# Side-chain changes in a minibinder against BLOC-1 subunit 7

The target is biogenesis of lysosome-related organelles complex 1 (BLOC-1) subunit 7 from Spirurina, and the sequence used may be one domain of it. The site runs lengthwise along its helices, where a long band of hydrophobic side chains is interspersed with polar and charged ones.

Target sequence: MAESSPDEVVDNGDMLLSDGIMGIIQPAIERLDSQVHAARASQYTLNMHIRELAQYLKEILEEQQAPYDLDLYVRKLDDSKKRVTAIGNVLQNVHDRLSRLQRNIARQAYQQKQRIIQPVPSPPNR

Starting binder: VEKAKKAIKIVIEAHEKNKKLIQKIIKQLKKSAKDSDDDDDDEEEEVIETLLKYPEEASDELQEAKEELEKL

Modelled complex:
């Protein structure tokens, strides 16, 4: 007697957007977005380390154990934090632009798939 | 003093990693702009110009950090 188990695995139909543009542009956008995310995380870590360094240098200044102008370097570190923060804001702008571009490309791909037949207006599906 | 020396070394390493990440982003942006003949995106060119300044500034800051480490 053969025992059979019905296998109800639903096929994960891969709705690949087979348009050539989507196949090339979408992976590049995702790679760039991942790199932006990694860079922003690295910038936050860098700023934390800069802050810790500046605190240690200020302690040395208070002990009057620096025979050179350490105060100047502490000010340079503060400027460095500001520059890193400014680049982080630029990267956030890049992320926002990539998100808009992704939505525009998805909209264009949807319109191309519907170019043959315009759907009849239907009641909202709620 | 020893804590400051350790902290400078950590900052140097973090700066190198951040510089590399920014350079990768610049490379990707230049490649995308070069392949796309899209001139209606002035903001992308401004972003690239701003990002290009960072690796040079980071190299100067790295040299300054190494000099301070030697002084400590």
């Amino acid at each position: 007697m053969a025992e059979s188990s019905p296998d109800e695995v639903v096929d994960n139909g891969d709705m690949l957007l087979s348009d050539g543009i989507m196949g090339i542009i979408q992976p590049a956008i995702e790679r760039l977005d991942s790199q932006v995310h990694a860079a922003r995380a690295s910038q936050y870590t860098l700023n934390m380390h800069i802050r810790e360094l500046a605190q240690y240098l200020k302690e040395i200044l208070e002990e009057q154990q620096a025979p050179y102008d350490l105060d100047l370097y502490v000010r340079k570190l503060d400027d460095s934090k500001k520059r890193v923060t400014a680049i982080g804001n630029v990267l956030q702008n890049v992320h926002d632009r990539l998100s808009r571009l992704q939505r525009n490309i998805a909209r264009q791909a949807y319109q191309q798939k519907q170019r043959i037949i315009q759907p009849v207006p239907s009641p909202p599906n709620r | 003093v020893e804590k400051a020396k350790k902290a400078i070394k950590i900052v140097i390493e973090a700066h190198e990693k951040n510089k590399k990440l920014i350079q990768k982003i610049i490379k990707q942006l230049k490649k995308s702009a070069k392949d796309s003949d899209d001139d209606d995106d002035d903001e992308e060119e401004e972003v690239i110009e701003t990002l290009l300044k960072y690796p040079e500034e980071a190299s100067d800051e790295l040299q300054e950090a190494k000099e301070e480490l030697e002084k400590l």

The binder has 72 residues and meets the target with two helices. Helix 1 follows the target from about L32 to Y56, and helix 2 runs back from target R97 to Y73. Nothing here is measured: the structures and the effects on binding all come from a model.

Each trial applies its changes to the baseline, meaning the best design so far, and is compared with it.

## Trial 1: Y54N+E61N+A65L

Y54N+E61N+A65L makes predicted binding stronger. Binder Y54 rests against target I87, and the smaller N54 keeps that contact while hydrogen bonding to the side chain and backbone of target R83. At binder position 61, asparagine gives up the salt bridge to target R83, but retains the hydrogen bond to S80, adds one to D79 and lies against K76.

Binder A65 hardly reaches target Y73, whereas L65 sits against both Y73 and L57. Better-placed polar groups and a filled hydrophobic gap may both contribute, though their effects cannot be separated. This design becomes the baseline.

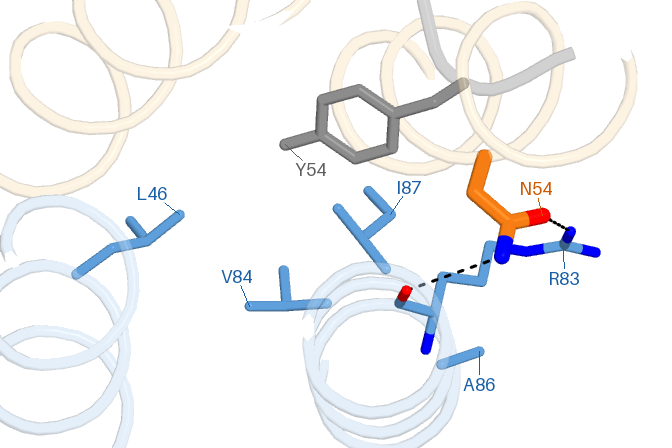
Y54N with target L46, R83, V84, A86 and I87, showing the old side chain in gray, the new one in orange and the target residues in blue. Dashes in these pictures mark polar contacts in a single prediction; the text follows the consensus of the predictions, so the two can differ.

## Trial 2: L21P+E68K

The modelled effect of L21P+E68K is to weaken binding. Binder P21 still meets target A38 and A39, and binder K68 stays on target Y73 while gaining a salt bridge to D69. Elsewhere, among other shifts, binder V11 loses target L53, and binder T50 and L51 lose target V90. Proline cannot donate a backbone hydrogen bond, so a disturbed helix 1 is a plausible cause. The baseline stays.

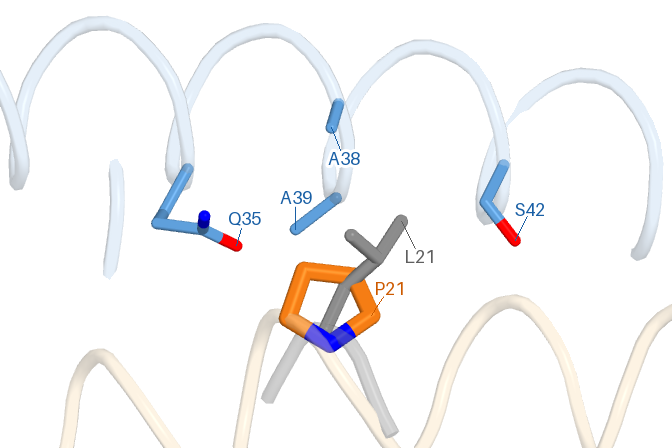
L21P with target Q35, A38, A39 and S42.

## Trial 3: V11P+L21V+N61D

If the binder undergoes V11P+L21V+N61D, its complex with the target is expected to form far less readily. The model cannot place this variant reliably, so only the old contacts offer clues. Binder V11 nestles among target H49, I50 and L53, and proline probably distorts the helix there. Binder D61 would also put a negative charge beside target D79, while binder V21 shortens a side chain that covers target A38 and A39. None of the changes is kept.

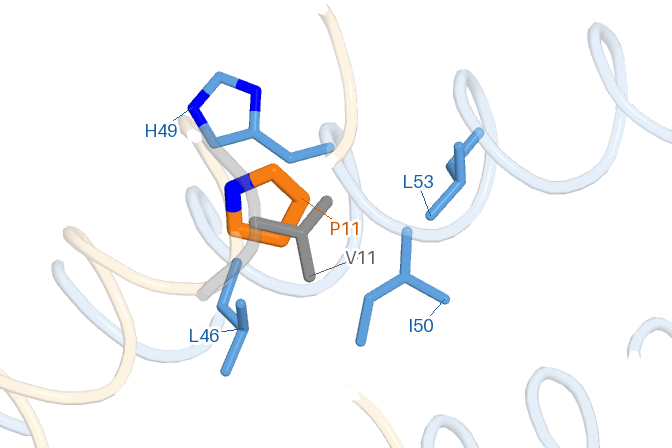
V11P with target L46, H49, I50 and L53.

## Trial 4: A4W+K17L

Built from the baseline, the A4W+K17L variant is predicted to be the weaker binder. Its position on the target is uncertain, so its new contacts are unknown. In the baseline, binder A4 is just within reach of target L53, Y56, L57 and I60, and binder K17 grazes target S42. The space around the alanine may be too tight for tryptophan, although K17L could share the blame. Both changes are dropped.

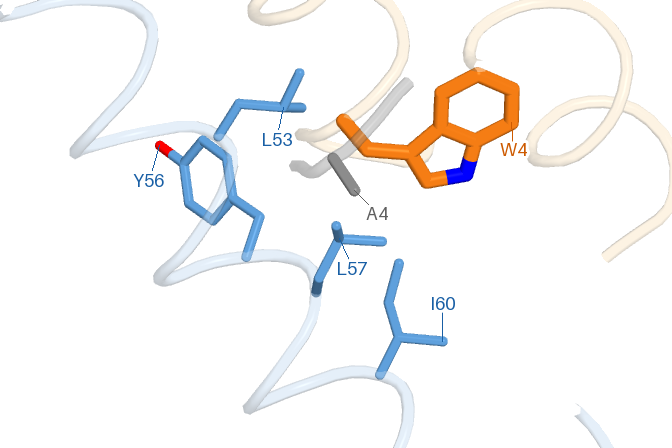
A4W with target L53, Y56, L57 and I60.

## Trial 5: A7V+L51R+E68R

In silico, the affinity of A7V+L51R+E68R declines relative to the baseline. No dependable structure of the complex emerges. Before the changes, binder A7 lies against target L53 and Y56, binder L51 against target V90, and binder E68 against target Y73. Arginine at 51 would bring charge into a hydrophobic contact, and valine at 7 adds bulk while favoring a helix less than alanine does. Either could be costly, and the baseline stands.

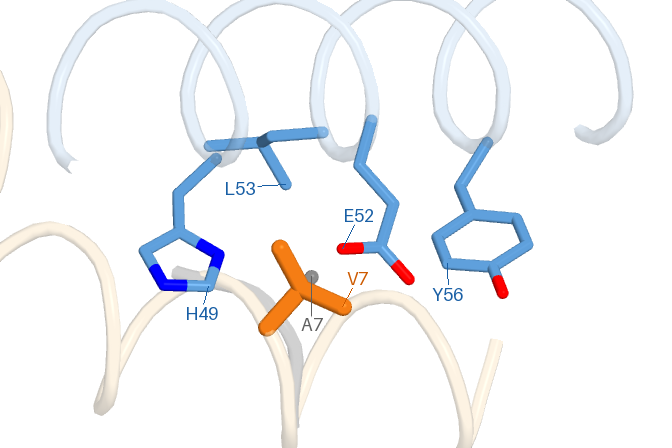
A7V with target H49, E52, L53 and Y56.

## Trial 6: E44W+L62Y+E64Q

E44W+L62Y+E64Q makes little difference to predicted binding. Binder W44 trades a salt bridge with target R97 for packing against V94 and R97. Binder Y62 reaches target I50, L77 and S80, where leucine only brushes the latter two. Binder Q64 replaces a salt bridge to target K76 with a hydrogen bond and also meets Y73. The added packing may simply offset the lost charge pairs. The changes are not carried forward.

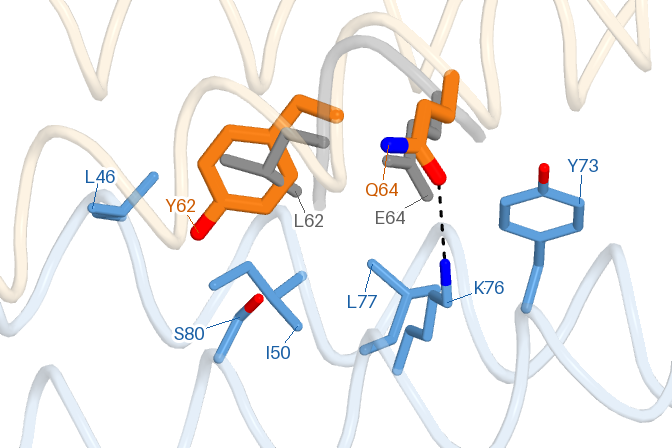
L62Y+E64Q with target L46, I50, Y73, K76, L77 and S80.

## Trial 7: V11A+I25V

What V11A+I25V does to computed binding is weaken it. Binder V11 fits against target H49, I50 and L53, but alanine only skims L46 and H49. Binder V25 keeps the same target neighbors as isoleucine: L32, Q35, V36 and L91. The lost packing at position 11 is therefore the likelier cause, although neither change is tested alone. The baseline is retained.

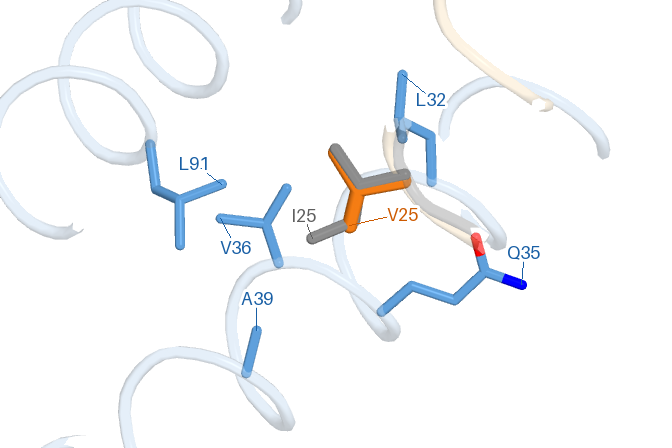
I25V with target L32, Q35, V36, A39 and L91.

## Trial 8: Q28S+V47M+A58I

With Q28S+V47M+A58I, the complex is predicted to form more readily. Binder S28 remains against target L32 and adds a hydrogen bond to Q35. Binder M47 extends beyond valine's contact with target V90 to N93 and R97, and binder I58 covers target R83 as well as S80.

The larger hydrophobic side chains probably benefit from the arginines' long carbon stems, which offer a packing surface despite their charged tips. Some contacts disappear, including the salt bridge from binder E57 to target R83. All three changes enter the baseline.

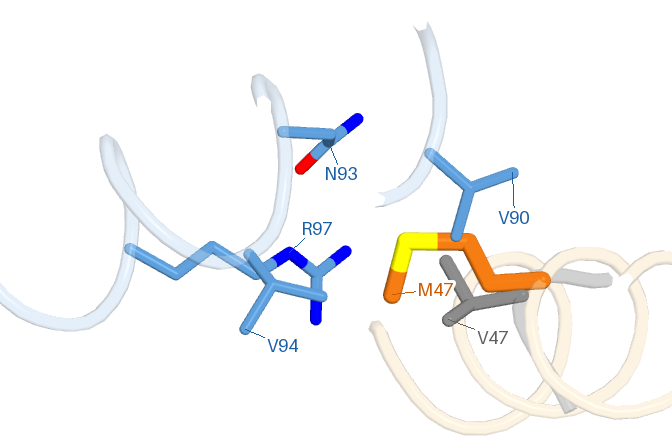
V47M with target V90, N93, V94 and R97.

## Trial 9: K3R+H15F+M47Q

The K3R+H15F+M47Q variant, made from this new baseline, is the weaker binder in the model. Binder R3 and F15 keep their predecessors' contacts with target Y56 and L46, respectively. Binder Q47 holds target V90 but loses N93 and R97, and the salt bridge to R97 shifts from binder E43 to D41. This suggests that polar glutamine is a poor substitute for methionine here, though the other changes may matter too. The variant is set aside.

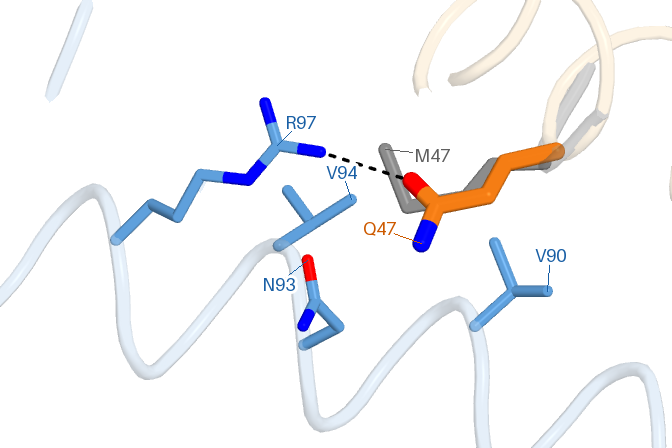
M47Q with target V90, N93, V94 and R97.

## Trial 10: K3E+S32M

The computed affinity of K3E+S32M improves over the baseline. Binder E3 leans on target Y56 just as lysine does. Binder S32 has no consistent contact, while methionine comes lightly against target I29, L32 and L98. A salt bridge also appears between binder D41 and target R97. Extra hydrophobic cover may help, as may a negative charge near the start of a helix, but the contacts explain the result only weakly. Both changes are kept.

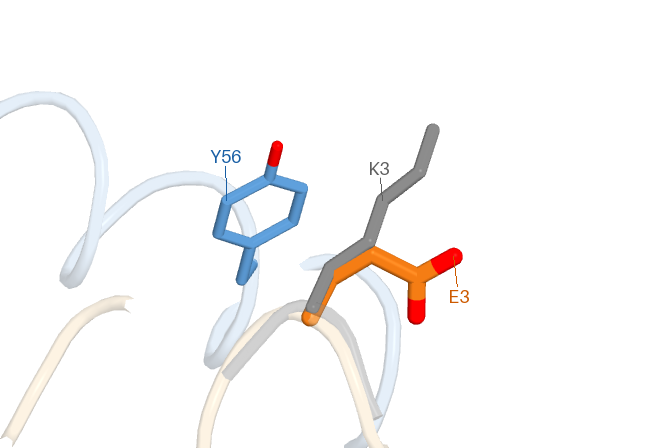
K3E with target Y56.

## Trial 11: N54D+E57G+L72Y

N54D+E57G+L72Y makes modelled binding weaker. Binder D54 forms a salt bridge with target R83 in place of asparagine's hydrogen bonds to that residue's side chain and backbone. Binder G57 nearly loses touch with target R83, and glycine may also loosen helix 2. At the binder's end, Y72 exchanges leucine's contact with target P67 for a faint one with target Y68. The new charge pair apparently does not cover these losses, and the baseline stays.

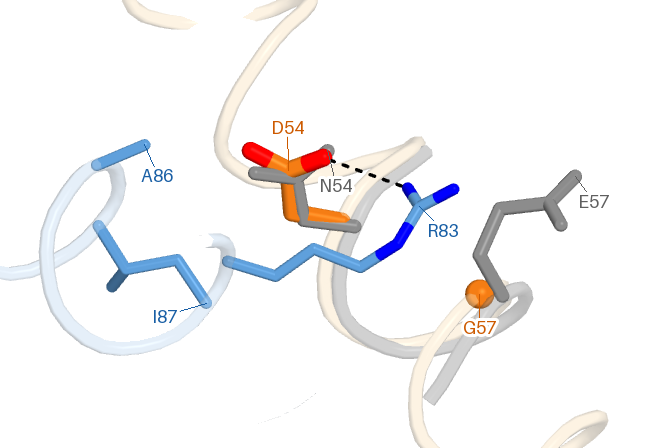
N54D+E57G with target R83, A86 and I87.

## Trial 12: E3W+E44Q

The predicted effect of E3W+E44Q is to weaken binding greatly. Binder position 3 still rests on target Y56, and binder position 44 is marginally in touch with target R97 both before and after. Nearby, binder D41 loses its salt bridge to target R97, and binder E43 its hydrogen bond to target N93. Removing negative charge may matter, but E44 is replaced without net cost in trial 6, and the contacts do not explain so large a drop. Neither change is kept.

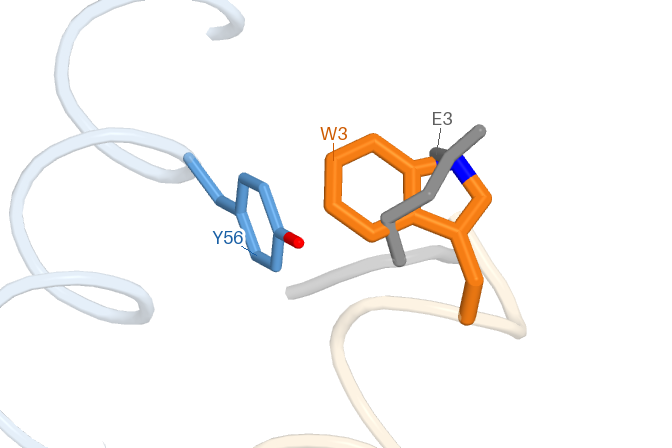
E3W with target Y56.

## Trial 13: A7I+K17R+N54D

If the binder takes on A7I+K17R+N54D, the complex is expected to form less readily. Binder I7 adds target E52 to its contacts with L53 and Y56, while binder R17, like lysine, only grazes target S42. Binder D54 again swaps its hydrogen bonds to target R83 for a salt bridge.

Both variants containing N54D fall behind, which suggests that asparagine suits this spot better. However, the same holds for both variants that enlarge binder A7, so the cause remains open. The baseline is unchanged.

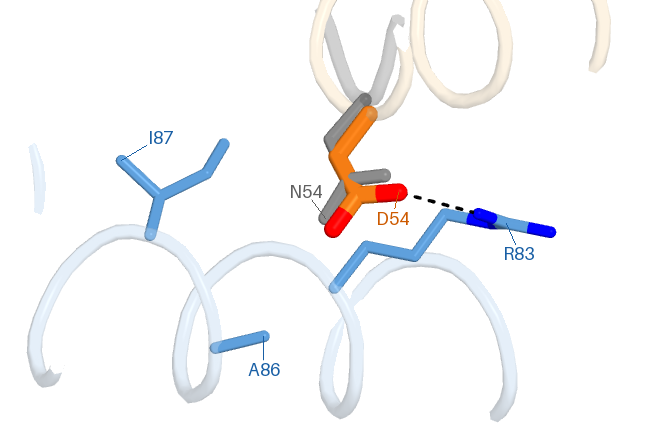
N54D with target R83, A86 and I87.

## Trial 14: V1M+L21N

Built from the baseline, V1M+L21N is predicted to be the stronger binder. Binder M1 touches target I60, as valine does. Binder N21 preserves leucine's contacts with target A38 and A39, and adds hydrogen bonds to the A38 backbone and to S42. One turn away, binder N18 gains packing and hydrogen bonds with target Q43. The target's small side chains probably leave room for an amide to reach its backbone, although V1M may contribute as well. This design becomes the baseline.

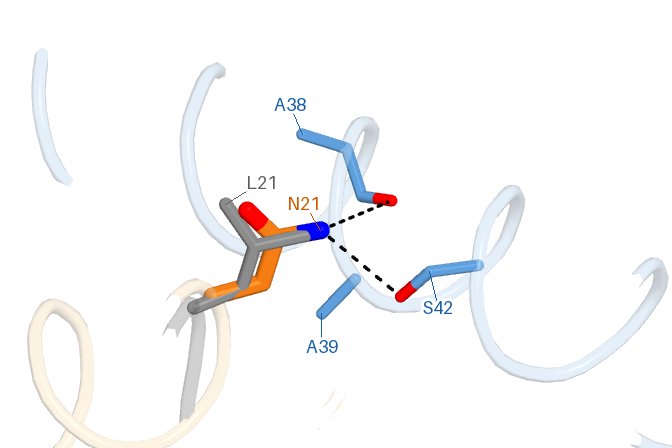
L21N with target A38, A39 and S42.

## Trial 15: K31E+E64A

In silico, the affinity of K31E+E64A is on par with the baseline. K31E removes a positive charge close to target R31, but the glutamate finds no steady partner. Binder A64 stays against target Y73 and gives up the salt bridge to K76. The two effects may cancel, or both may be minor, as is common for charges exposed to water. The changes are not adopted.

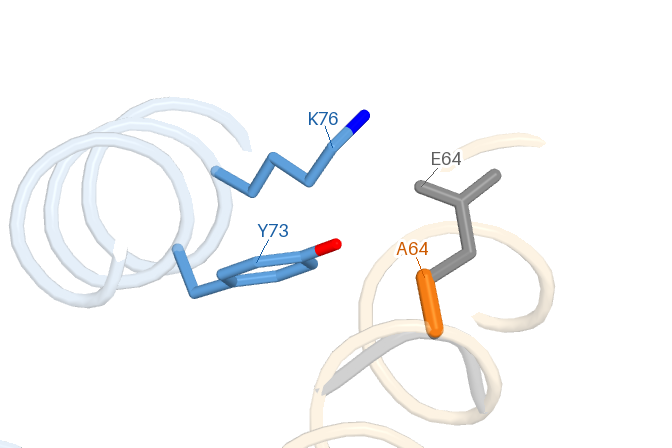
E64A with target Y73 and K76.

## Trial 16: E43G+E57D+E68Q

E43G+E57D+E68Q leaves predicted binding about the same. Binder G43 loses the hydrogen bond to target N93 and the salt bridge to R97. Binder D57 stays against target R83 and gains a salt bridge with it, while binder Q68 keeps the contact with target Y73. Gains and losses may balance, and the baseline remains.

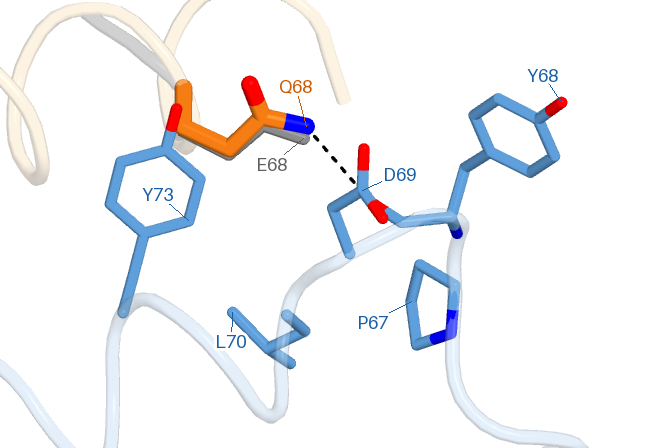
E68Q with target P67, Y68, D69, L70 and Y73.

## The final design

The best design comes from trial 14 and is predicted to bind far better than the starting binder, with a confidently modelled interface. It carries V1M+K3E+L21N+Q28S+S32M+V47M+Y54N+A58I+E61N+A65L, accumulated in trials 1, 8, 10 and 14.

Final sequence: MEEAKKAIKIVIEAHEKNKKNIQKIIKSLKKMAKDSDDDDDDEEEEMIETLLKNPEEISDNLQELKEELEKL

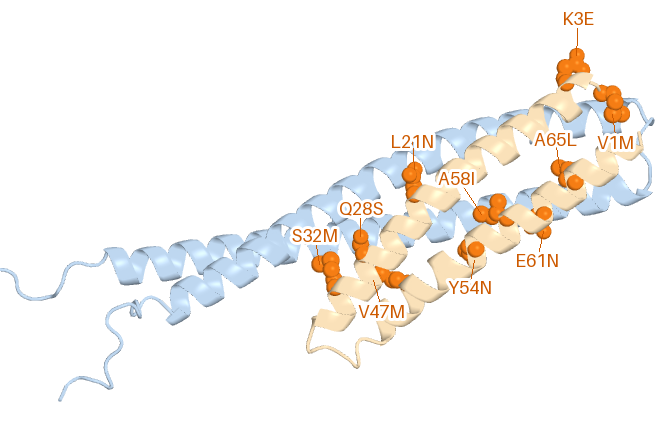
The whole final complex, with the target in pale blue, the binder in pale orange and side chains that differ from the start as orange spheres.

## What this target wants from a binder

The predictions favor a long hydrophobic face across both binder helices, though every trial combines changes, so preferences at single positions are inferred. On helix 1, V11 fits against target H49, I50 and L53, and binder I25 covers target L32 and V36. On helix 2, fairly large nonpolar side chains are favored: M47 against target V90 and R97, binder I58 against target S80, R83 and V84, and binder L65 against target L53, L57 and Y73.

Between these patches, the predictions favor short, neutral side chains that can hydrogen bond. Asparagine suits binder position 21 beside target A38 and S42, position 54 beside target R83, and position 61 beside target K76, D79 and S80. Each reaches the target's backbone as well as a side chain. The best design also has glutamate at position 3 and acidic residues around target R97, although individual salt bridges, such as the one from binder E64, appear replaceable.

The predictions argue against proline within helix 1, larger residues at binder positions 4 and 7, alanine at 11, glutamine at 47, arginine at 51, and aspartate at 54 or 61. An added salt bridge or aromatic contact does not ensure stronger predicted binding, and the favored designs combine intact helices, snug packing and well-placed hydrogen bonds.